Target, the DUF4926 domain-containing protein from Undibacterium rugosum: MIYRMQFASDVIRDGMGLELIDESNTVVAEVFRNDSTHELVFSAFTENIPFIEIEKLVSVARHDLQTFEDGTVLPMKKE

Starting nanobody binder, numbered sequentially along the chain: QVQLQESGGGLVQPGGSLRLSCAASGRTISKVDVSWFRQAPGKEREFVATAGWIGGYTFYADSVQGRFTVSRDNAKNTVYLQMNSLKPEDTAVYYCAIEAGRIGLIIDYYWGQGTQVTVSS

The predicted pose of the binder on its target:
């Protein structure tokens, strides 16, 4: 199974999503940056997604969704 | 209403290069992703690359990573696919696509007519 990613804005939820899409053009997972709550939320919409694809998705999301629309930055996890 | 026209295909030897163009009309591409897909004879259409609009991100299938480069020119409402180090396995009809809508989680696309790329000696 080959996966791809894309960004999608959502004015209803007030935020930006990074979507994981399979070969059937179905969104199977998302990291959503909620600009109202200042949270990044992961959702899986199907089961048995390969772990490496989730690692890739989260890595891109952490680099590219870490700044909210008002300029607030996602706190880094303490070591 | 929305139309996509690919061009730039042709016959090329292995190791050669081609640049494909995708000209859009009926919609401005400045705030939409434009994707390239390809379909070889007897195979399903497969993802190649996306010229993202948010943050200027580009995404590539593993099979083309490092050899293909996607870019956009919003003033010309056009996206390009630069294909280098071409292999016989790259032989396909290349399509550009933009999102037309969704039914639940399934993304529907507007498709171009396609342009043939043939890599052969």

All structures and outcomes here are computed, not measured, with each effect inferred by comparing predicted interfaces.

## Histidine at position 33

What does changing D to H at position 33, in the binder's CDR1, do?

Result: It is expected to make little difference. D33 only grazes the target's Q6 and F7, whereas H33 rests against Q6 and hydrogen bonds to the backbone of F7. The closer contact brings no clear gain, so the starting sequence remains the best design so far.

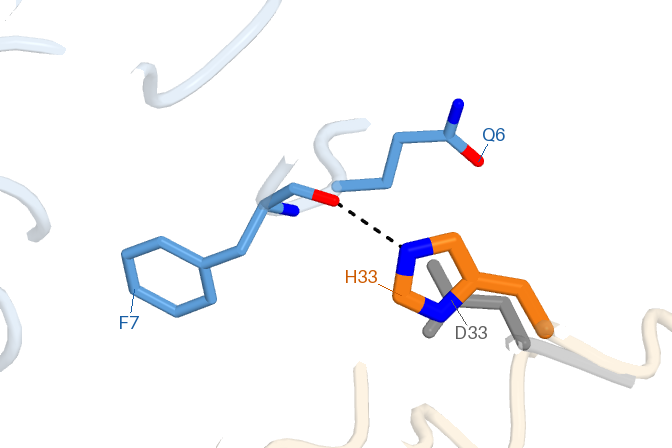
D to H at position 33 near Q6 and F7, with the old side chain in gray, the new one in orange and target residues in blue. Here and below, any dashes link polar atoms that lie close in one sampled model; some don't hold up in repeat predictions, and the text doesn't count them.

## Methionine at position 105

How about L to M at position 105, in CDR3?

Result: This mutation is expected to be roughly neutral. Both residues lie against the target's V27 and F45 and form a backbone-to-backbone hydrogen bond with V27. One nonpolar side chain seems to stand in for the other, and L105 stays.

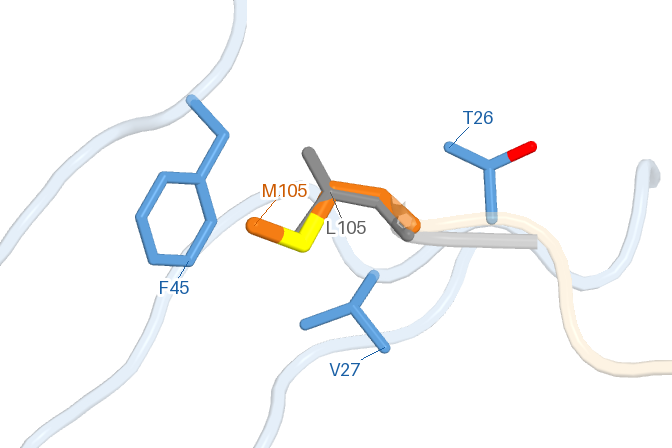
L to M at position 105, with target residues T26, V27 and F45.

## Tryptophan at position 109

What happens with Y to W at position 109, also in CDR3?

Result: It is expected to hurt badly. Y109 hydrogen bonds to the target's R4 and leans on N25, but with W109 the binder cannot be placed reliably. Tryptophan is bulkier and lacks the tyrosine hydroxyl, and either difference could be responsible.

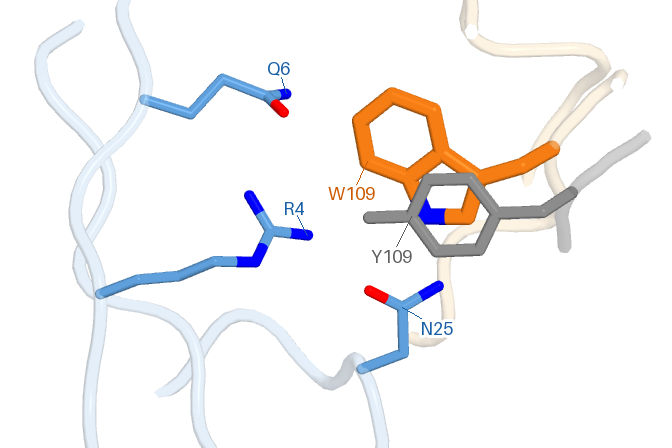
Y to W at position 109, beside the target's R4, Q6 and N25.

## Isoleucine at position 59

How does the binder fare with F to I at position 59, in CDR2?

Result: The swap is expected to hurt. F59 lies across the target's M5, Q6 and F7, while I59 reaches only M5. A smaller, branched side chain probably cannot cover this strand as a flat ring does.

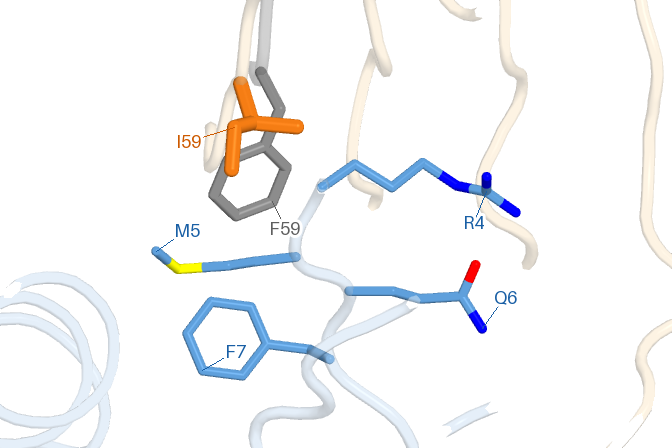
F to I at position 59, with the target's R4, M5, Q6 and F7.

## Positions 54, 59 and 105

What if a variant combines I to A at position 54 and F to V at position 59, both in CDR2, with L to F at position 105?

Result: Together, these are expected to hurt. A54 gives up the contacts I54 makes with the target's F7 and M16, and V59 merely brushes R4 and M5. The binder's Y57 also stops packing against the target's D64, while F105 keeps the contacts of leucine. Lost nonpolar bulk in CDR2 is the likely cause, although no mutation is isolated.

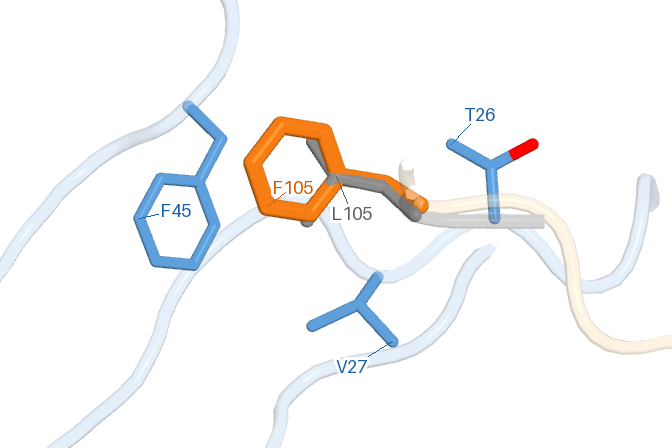
L to F at position 105, alongside target residues T26, V27 and F45.

## Glutamine at position 102

What comes of R to Q at position 102, in CDR3?

Result: This is expected to hurt a great deal. R102 forms a salt bridge with the target's E19, and the glutamine variant has no dependable predicted placement. Glutamine is polar but shorter and uncharged, which suggests that the charge or reach of arginine matters.

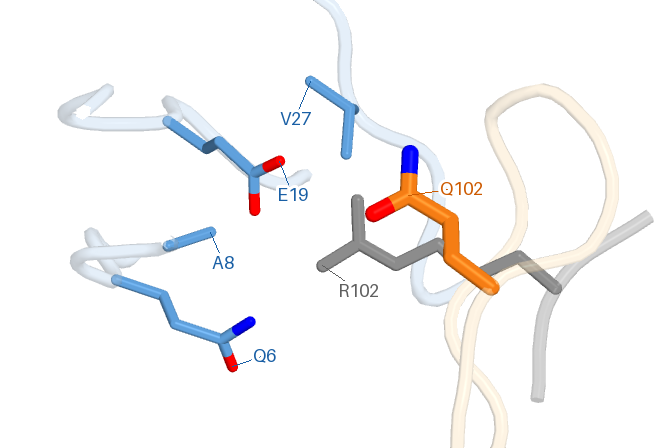
R to Q at position 102, near the target's Q6, A8, E19 and V27.

## Positions 102, 106 and 109

What is the joint effect in CDR3 of R to H at position 102, I to L at position 106 and Y to D at position 109?

Result: The combination is expected to hurt severely. Beforehand, R102 pairs with the target's E19, I106 touches T26, and Y109 engages R4 and N25. Afterward, the predicted complex is too uncertain to read contacts from, and this variant alone cannot assign the blame.

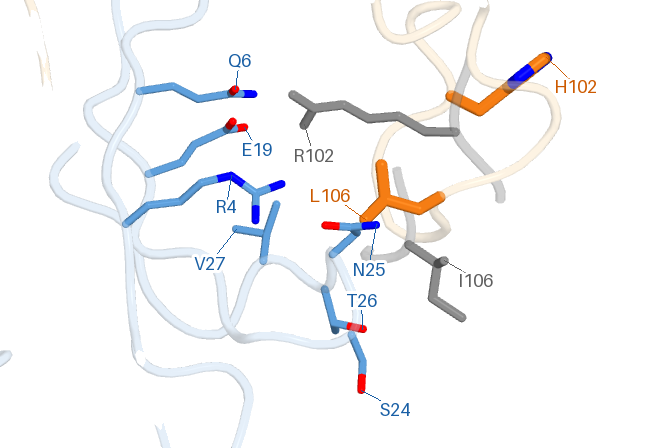
R to H at position 102 and I to L at position 106, overlaid on the earlier design's pose, with target residues including E19, N25 and T26.

## Histidine at position 102

What does R to H at position 102 do alone?

Result: Even alone, it is expected to hurt severely. The binder again lacks a reliable placement, so this mutation could suffice to explain the previous variant. Histidine is short and mostly uncharged at neutral pH, which probably makes it a poor partner for the target's E19.

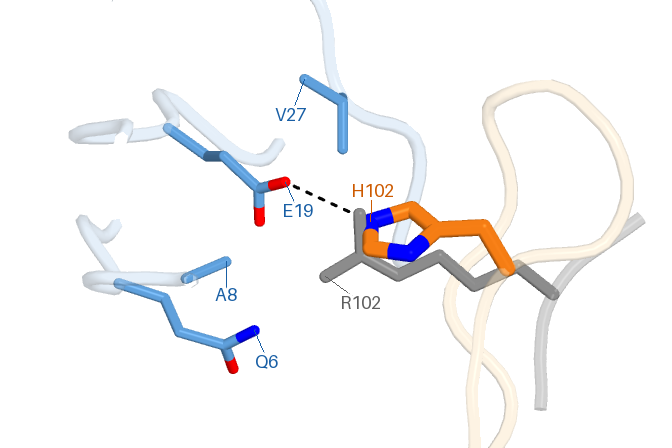
R to H at position 102, with target residues Q6, A8, E19 and V27.

## Valine at position 107

How does I to V at position 107, in CDR3, play out?

Result: It is expected to hurt. V107 keeps the backbone hydrogen bond to the target's N25 but loses the packing of isoleucine against I21 and V27. Valine, one carbon smaller, apparently falls short of this nonpolar patch. A new hydrogen bond from the binder's E99 to the target's Q6 does not make up the difference.

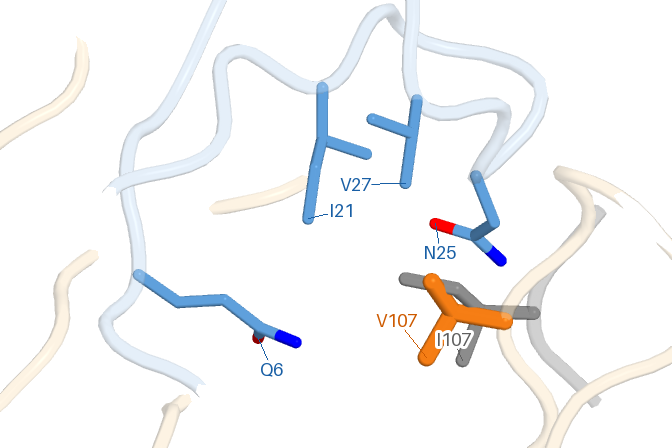
I to V at position 107, among the target's Q6, I21, N25 and V27.

## Threonine at position 99

And E to T at position 99, near the start of CDR3?

Result: The mutation is expected to hurt greatly. E99 makes only glancing contact with the target's Q6, yet with T99 the prediction yields no trustworthy arrangement of the two proteins. The contacts do not explain this. Glutamate might support the shape of the loop, but that is a guess.

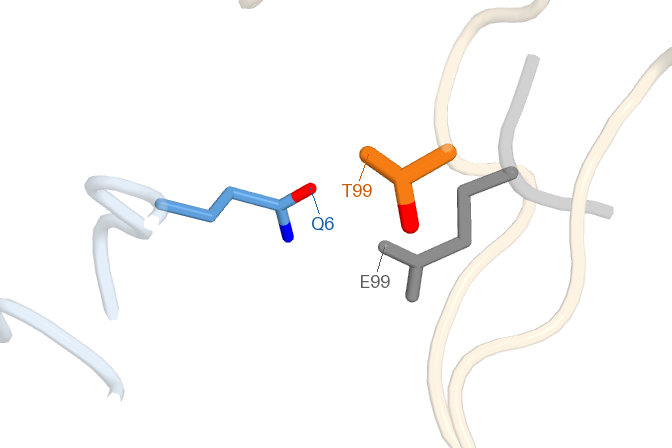
E to T at position 99, next to the target's Q6.

## Arginine at position 105

What follows from L to R at position 105?

Result: This is expected to help, and the variant becomes the best design so far. Like leucine, R105 lies against the target's V27 and F45 and keeps the backbone hydrogen bond with V27. The long hydrocarbon stem of arginine can cover nonpolar surface while its charged tip stays in water, but the unchanged contacts leave the gain unexplained.

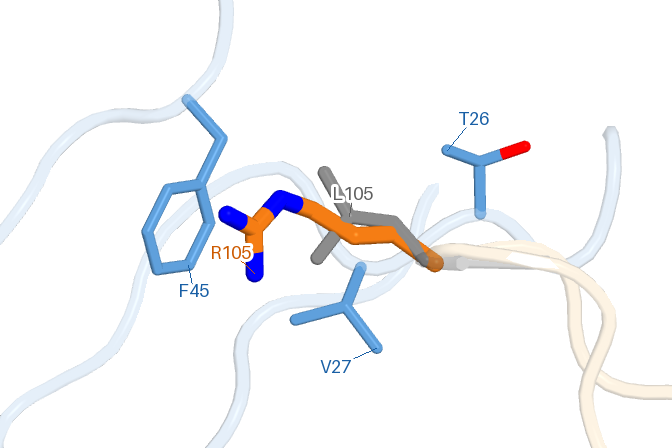
L to R at position 105, beside the target's T26, V27 and F45.

## Positions 33, 52 and 53

With R105 in place, what about D to N at position 33 in CDR1, plus G to N at position 52 and W to T at position 53 in CDR2?

Result: The set is expected to help, and all three mutations are carried forward. Where D33 only skims the target, N33 hydrogen bonds to the backbone of F7. G52 has no lasting contact, but N52 also bonds to that backbone and packs against F7. Position 53 has no stable partner before or after.

Asparagine can both donate and accept hydrogen bonds, which plausibly suits the exposed backbone of a strand. Still, the credit belongs to the set as a whole.

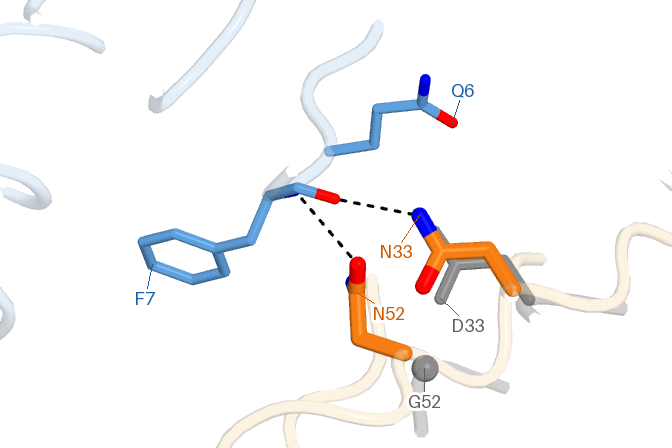
D to N at position 33 and G to N at position 52, with the target's Q6 and F7.

## Tryptophan at position 54

How does the updated binder respond to I to W at position 54?

Result: The change is expected to help, and W54 joins the best design so far. It keeps the contacts of isoleucine with the target's F7 and M16 and extends to D64, L65 and Q66. The broad indole ring probably covers surface at the end of the target's helix that isoleucine cannot reach.

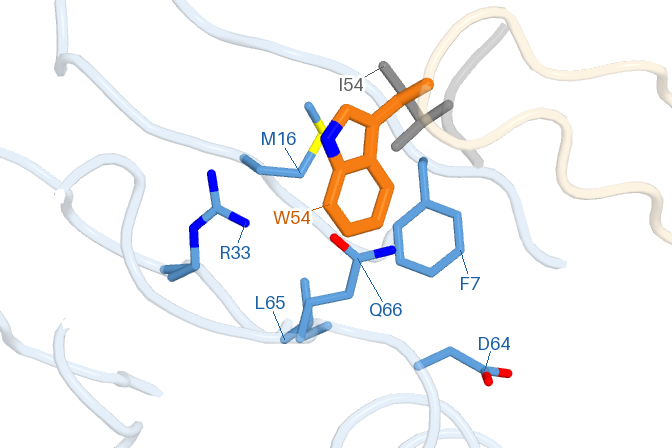
I to W at position 54, with target residues including F7, M16, D64, L65 and Q66.

## Proline at position 102

What is the effect of R to P at position 102?

Result: Proline is expected to hurt considerably. The salt bridge to the target's E19 disappears, P102 finds no consistent partner, and the binder's I106 loses contact with the target's T26. The binder's E99 gains a hydrogen bond to the target's Q6, without rescuing the variant. Every replacement tried for R102 gives up its long, positive side chain, and proline may also distort the loop.

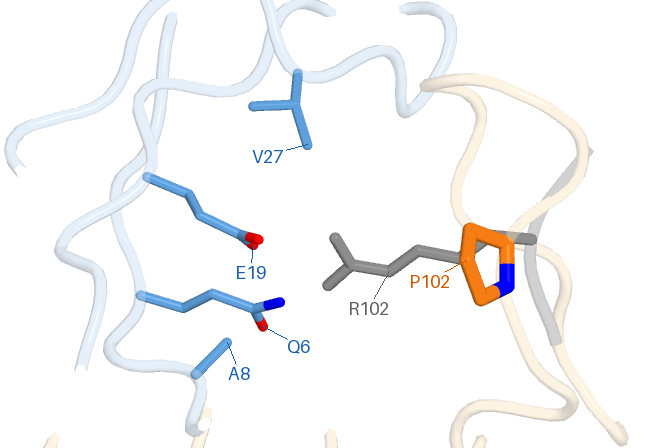
R to P at position 102, near target residues Q6, A8, E19 and V27.

## Glutamine at position 109

Where does Y to Q at position 109 lead?

Result: It is expected to hurt. Q109 still rests against the target's N25 and adds a hydrogen bond to it, but the bond from tyrosine to the target's R4 is gone. Together with the tryptophan variant, this suggests that the site favors a hydroxyl held out on a ring of tyrosine's size.

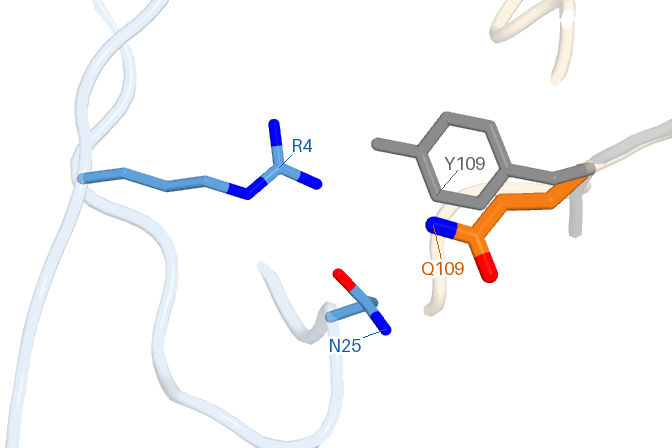
Y to Q at position 109, with the target's R4 and N25.

## Positions 54, 57 and 103

What about W to I at position 54 and Y to N at position 57, in CDR2, together with I to R at position 103, in CDR3?

Result: As a group, they are expected to hurt. Of the target surface that W54 covers, I54 touches only M16. Y57 lies against the target's F7 and D64 and hydrogen bonds to Q66 and the D64 backbone, whereas N57 has just the F7 contact and a hydrogen bond to D64. Neither residue at position 103 engages the target consistently.

Undoing the favorable tryptophan probably contributes, but the effects of the other mutations cannot be separated.

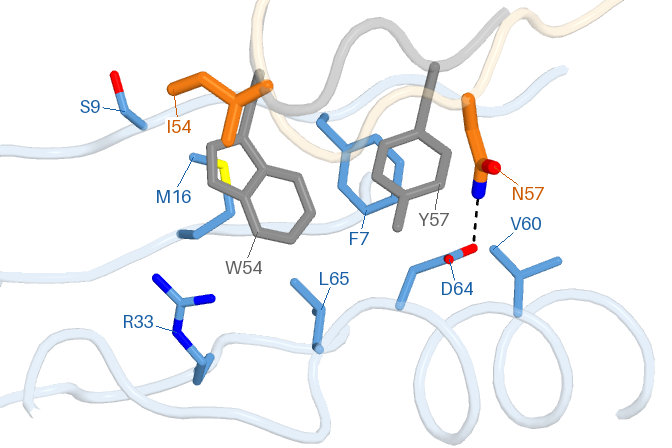
W to I at position 54 and Y to N at position 57, with target residues including F7, M16, D64 and L65.

## Isoleucine at position 59, revisited

What does F to I at position 59 do now that other parts of CDR2 have changed?

Result: This time it is expected to hurt badly. In the best design so far, F59 touches the target's V60 as well as M5, Q6 and F7, and I59 again retains only M5. The penalty may be larger because the ring now has more to lose.

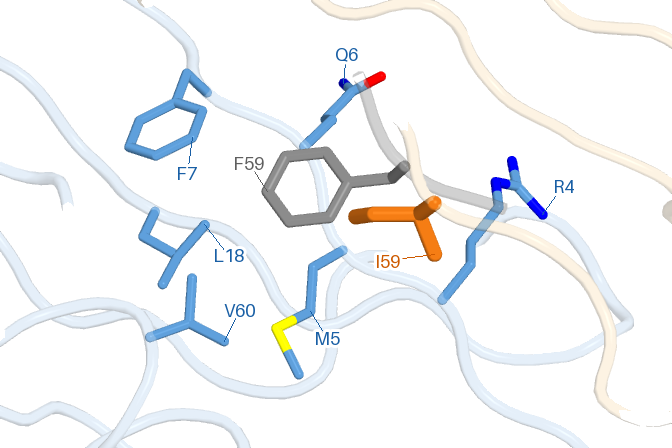
F to I at position 59, with target residues including M5, Q6, F7 and V60.

## Leucine at position 59

And how does F to L at position 59 turn out?

Result: Leucine is also expected to hurt a great deal. L59 keeps contact with the target's M5, Q6 and F7 but misses V60, and the binder's N33 loses a hydrogen bond it makes to the target's Q6 in the best design so far. Being nonpolar seems insufficient here, and the size and flatness of the ring likely matter.

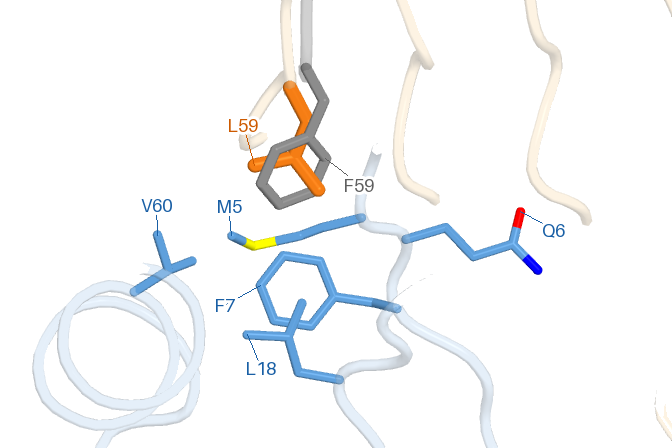
F to L at position 59, beside the target's M5, Q6, F7, L18 and V60.

## The final design

The best design overall carries D to N at position 33, G to N at position 52, W to T at position 53, I to W at position 54 and L to R at position 105. Together these mutations are expected to help greatly relative to the start, and the interface is predicted with confidence.

Final sequence: QVQLQESGGGLVQPGGSLRLSCAASGRTISKVNVSWFRQAPGKEREFVATANTWGGYTFYADSVQGRFTVSRDNAKNTVYLQMNSLKPEDTAVYYCAIEAGRIGRIIDYYWGQGTQVTVSS

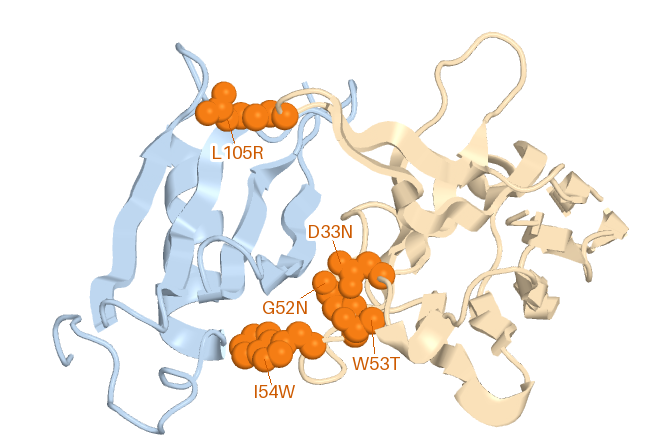
The whole final complex, with the target in pale blue, the binder in pale orange and side chains that differ from the start as orange spheres.

## What this target wants from a binder

The predictions favor large aromatic side chains in CDR2. W54, Y57 and F59 gather around the target's F7 and extend toward M16, V60 and the stretch from D64 to Q66. Nearby, the binder's N33 and N52 offer amides to the backbone of the target's F7, though their benefit is seen only together with T53.

In CDR3, the predictions favor arginine at 102 to pair with the target's E19, isoleucine at 107 to reach I21 and V27, and tyrosine at 109 to hydrogen bond with R4. The binder's backbone at 105 and 107 also bonds to the target's V27 and N25. Position 105 is more tolerant, accepting methionine and doing best with arginine.

The changes to avoid, on these predictions, are aliphatic residues in place of F59, a shorter side chain at 107, and the loss of R102 or Y109. The binder's E99 is also worth keeping: despite its slight contact with the target, replacing it with threonine is expected to hurt greatly.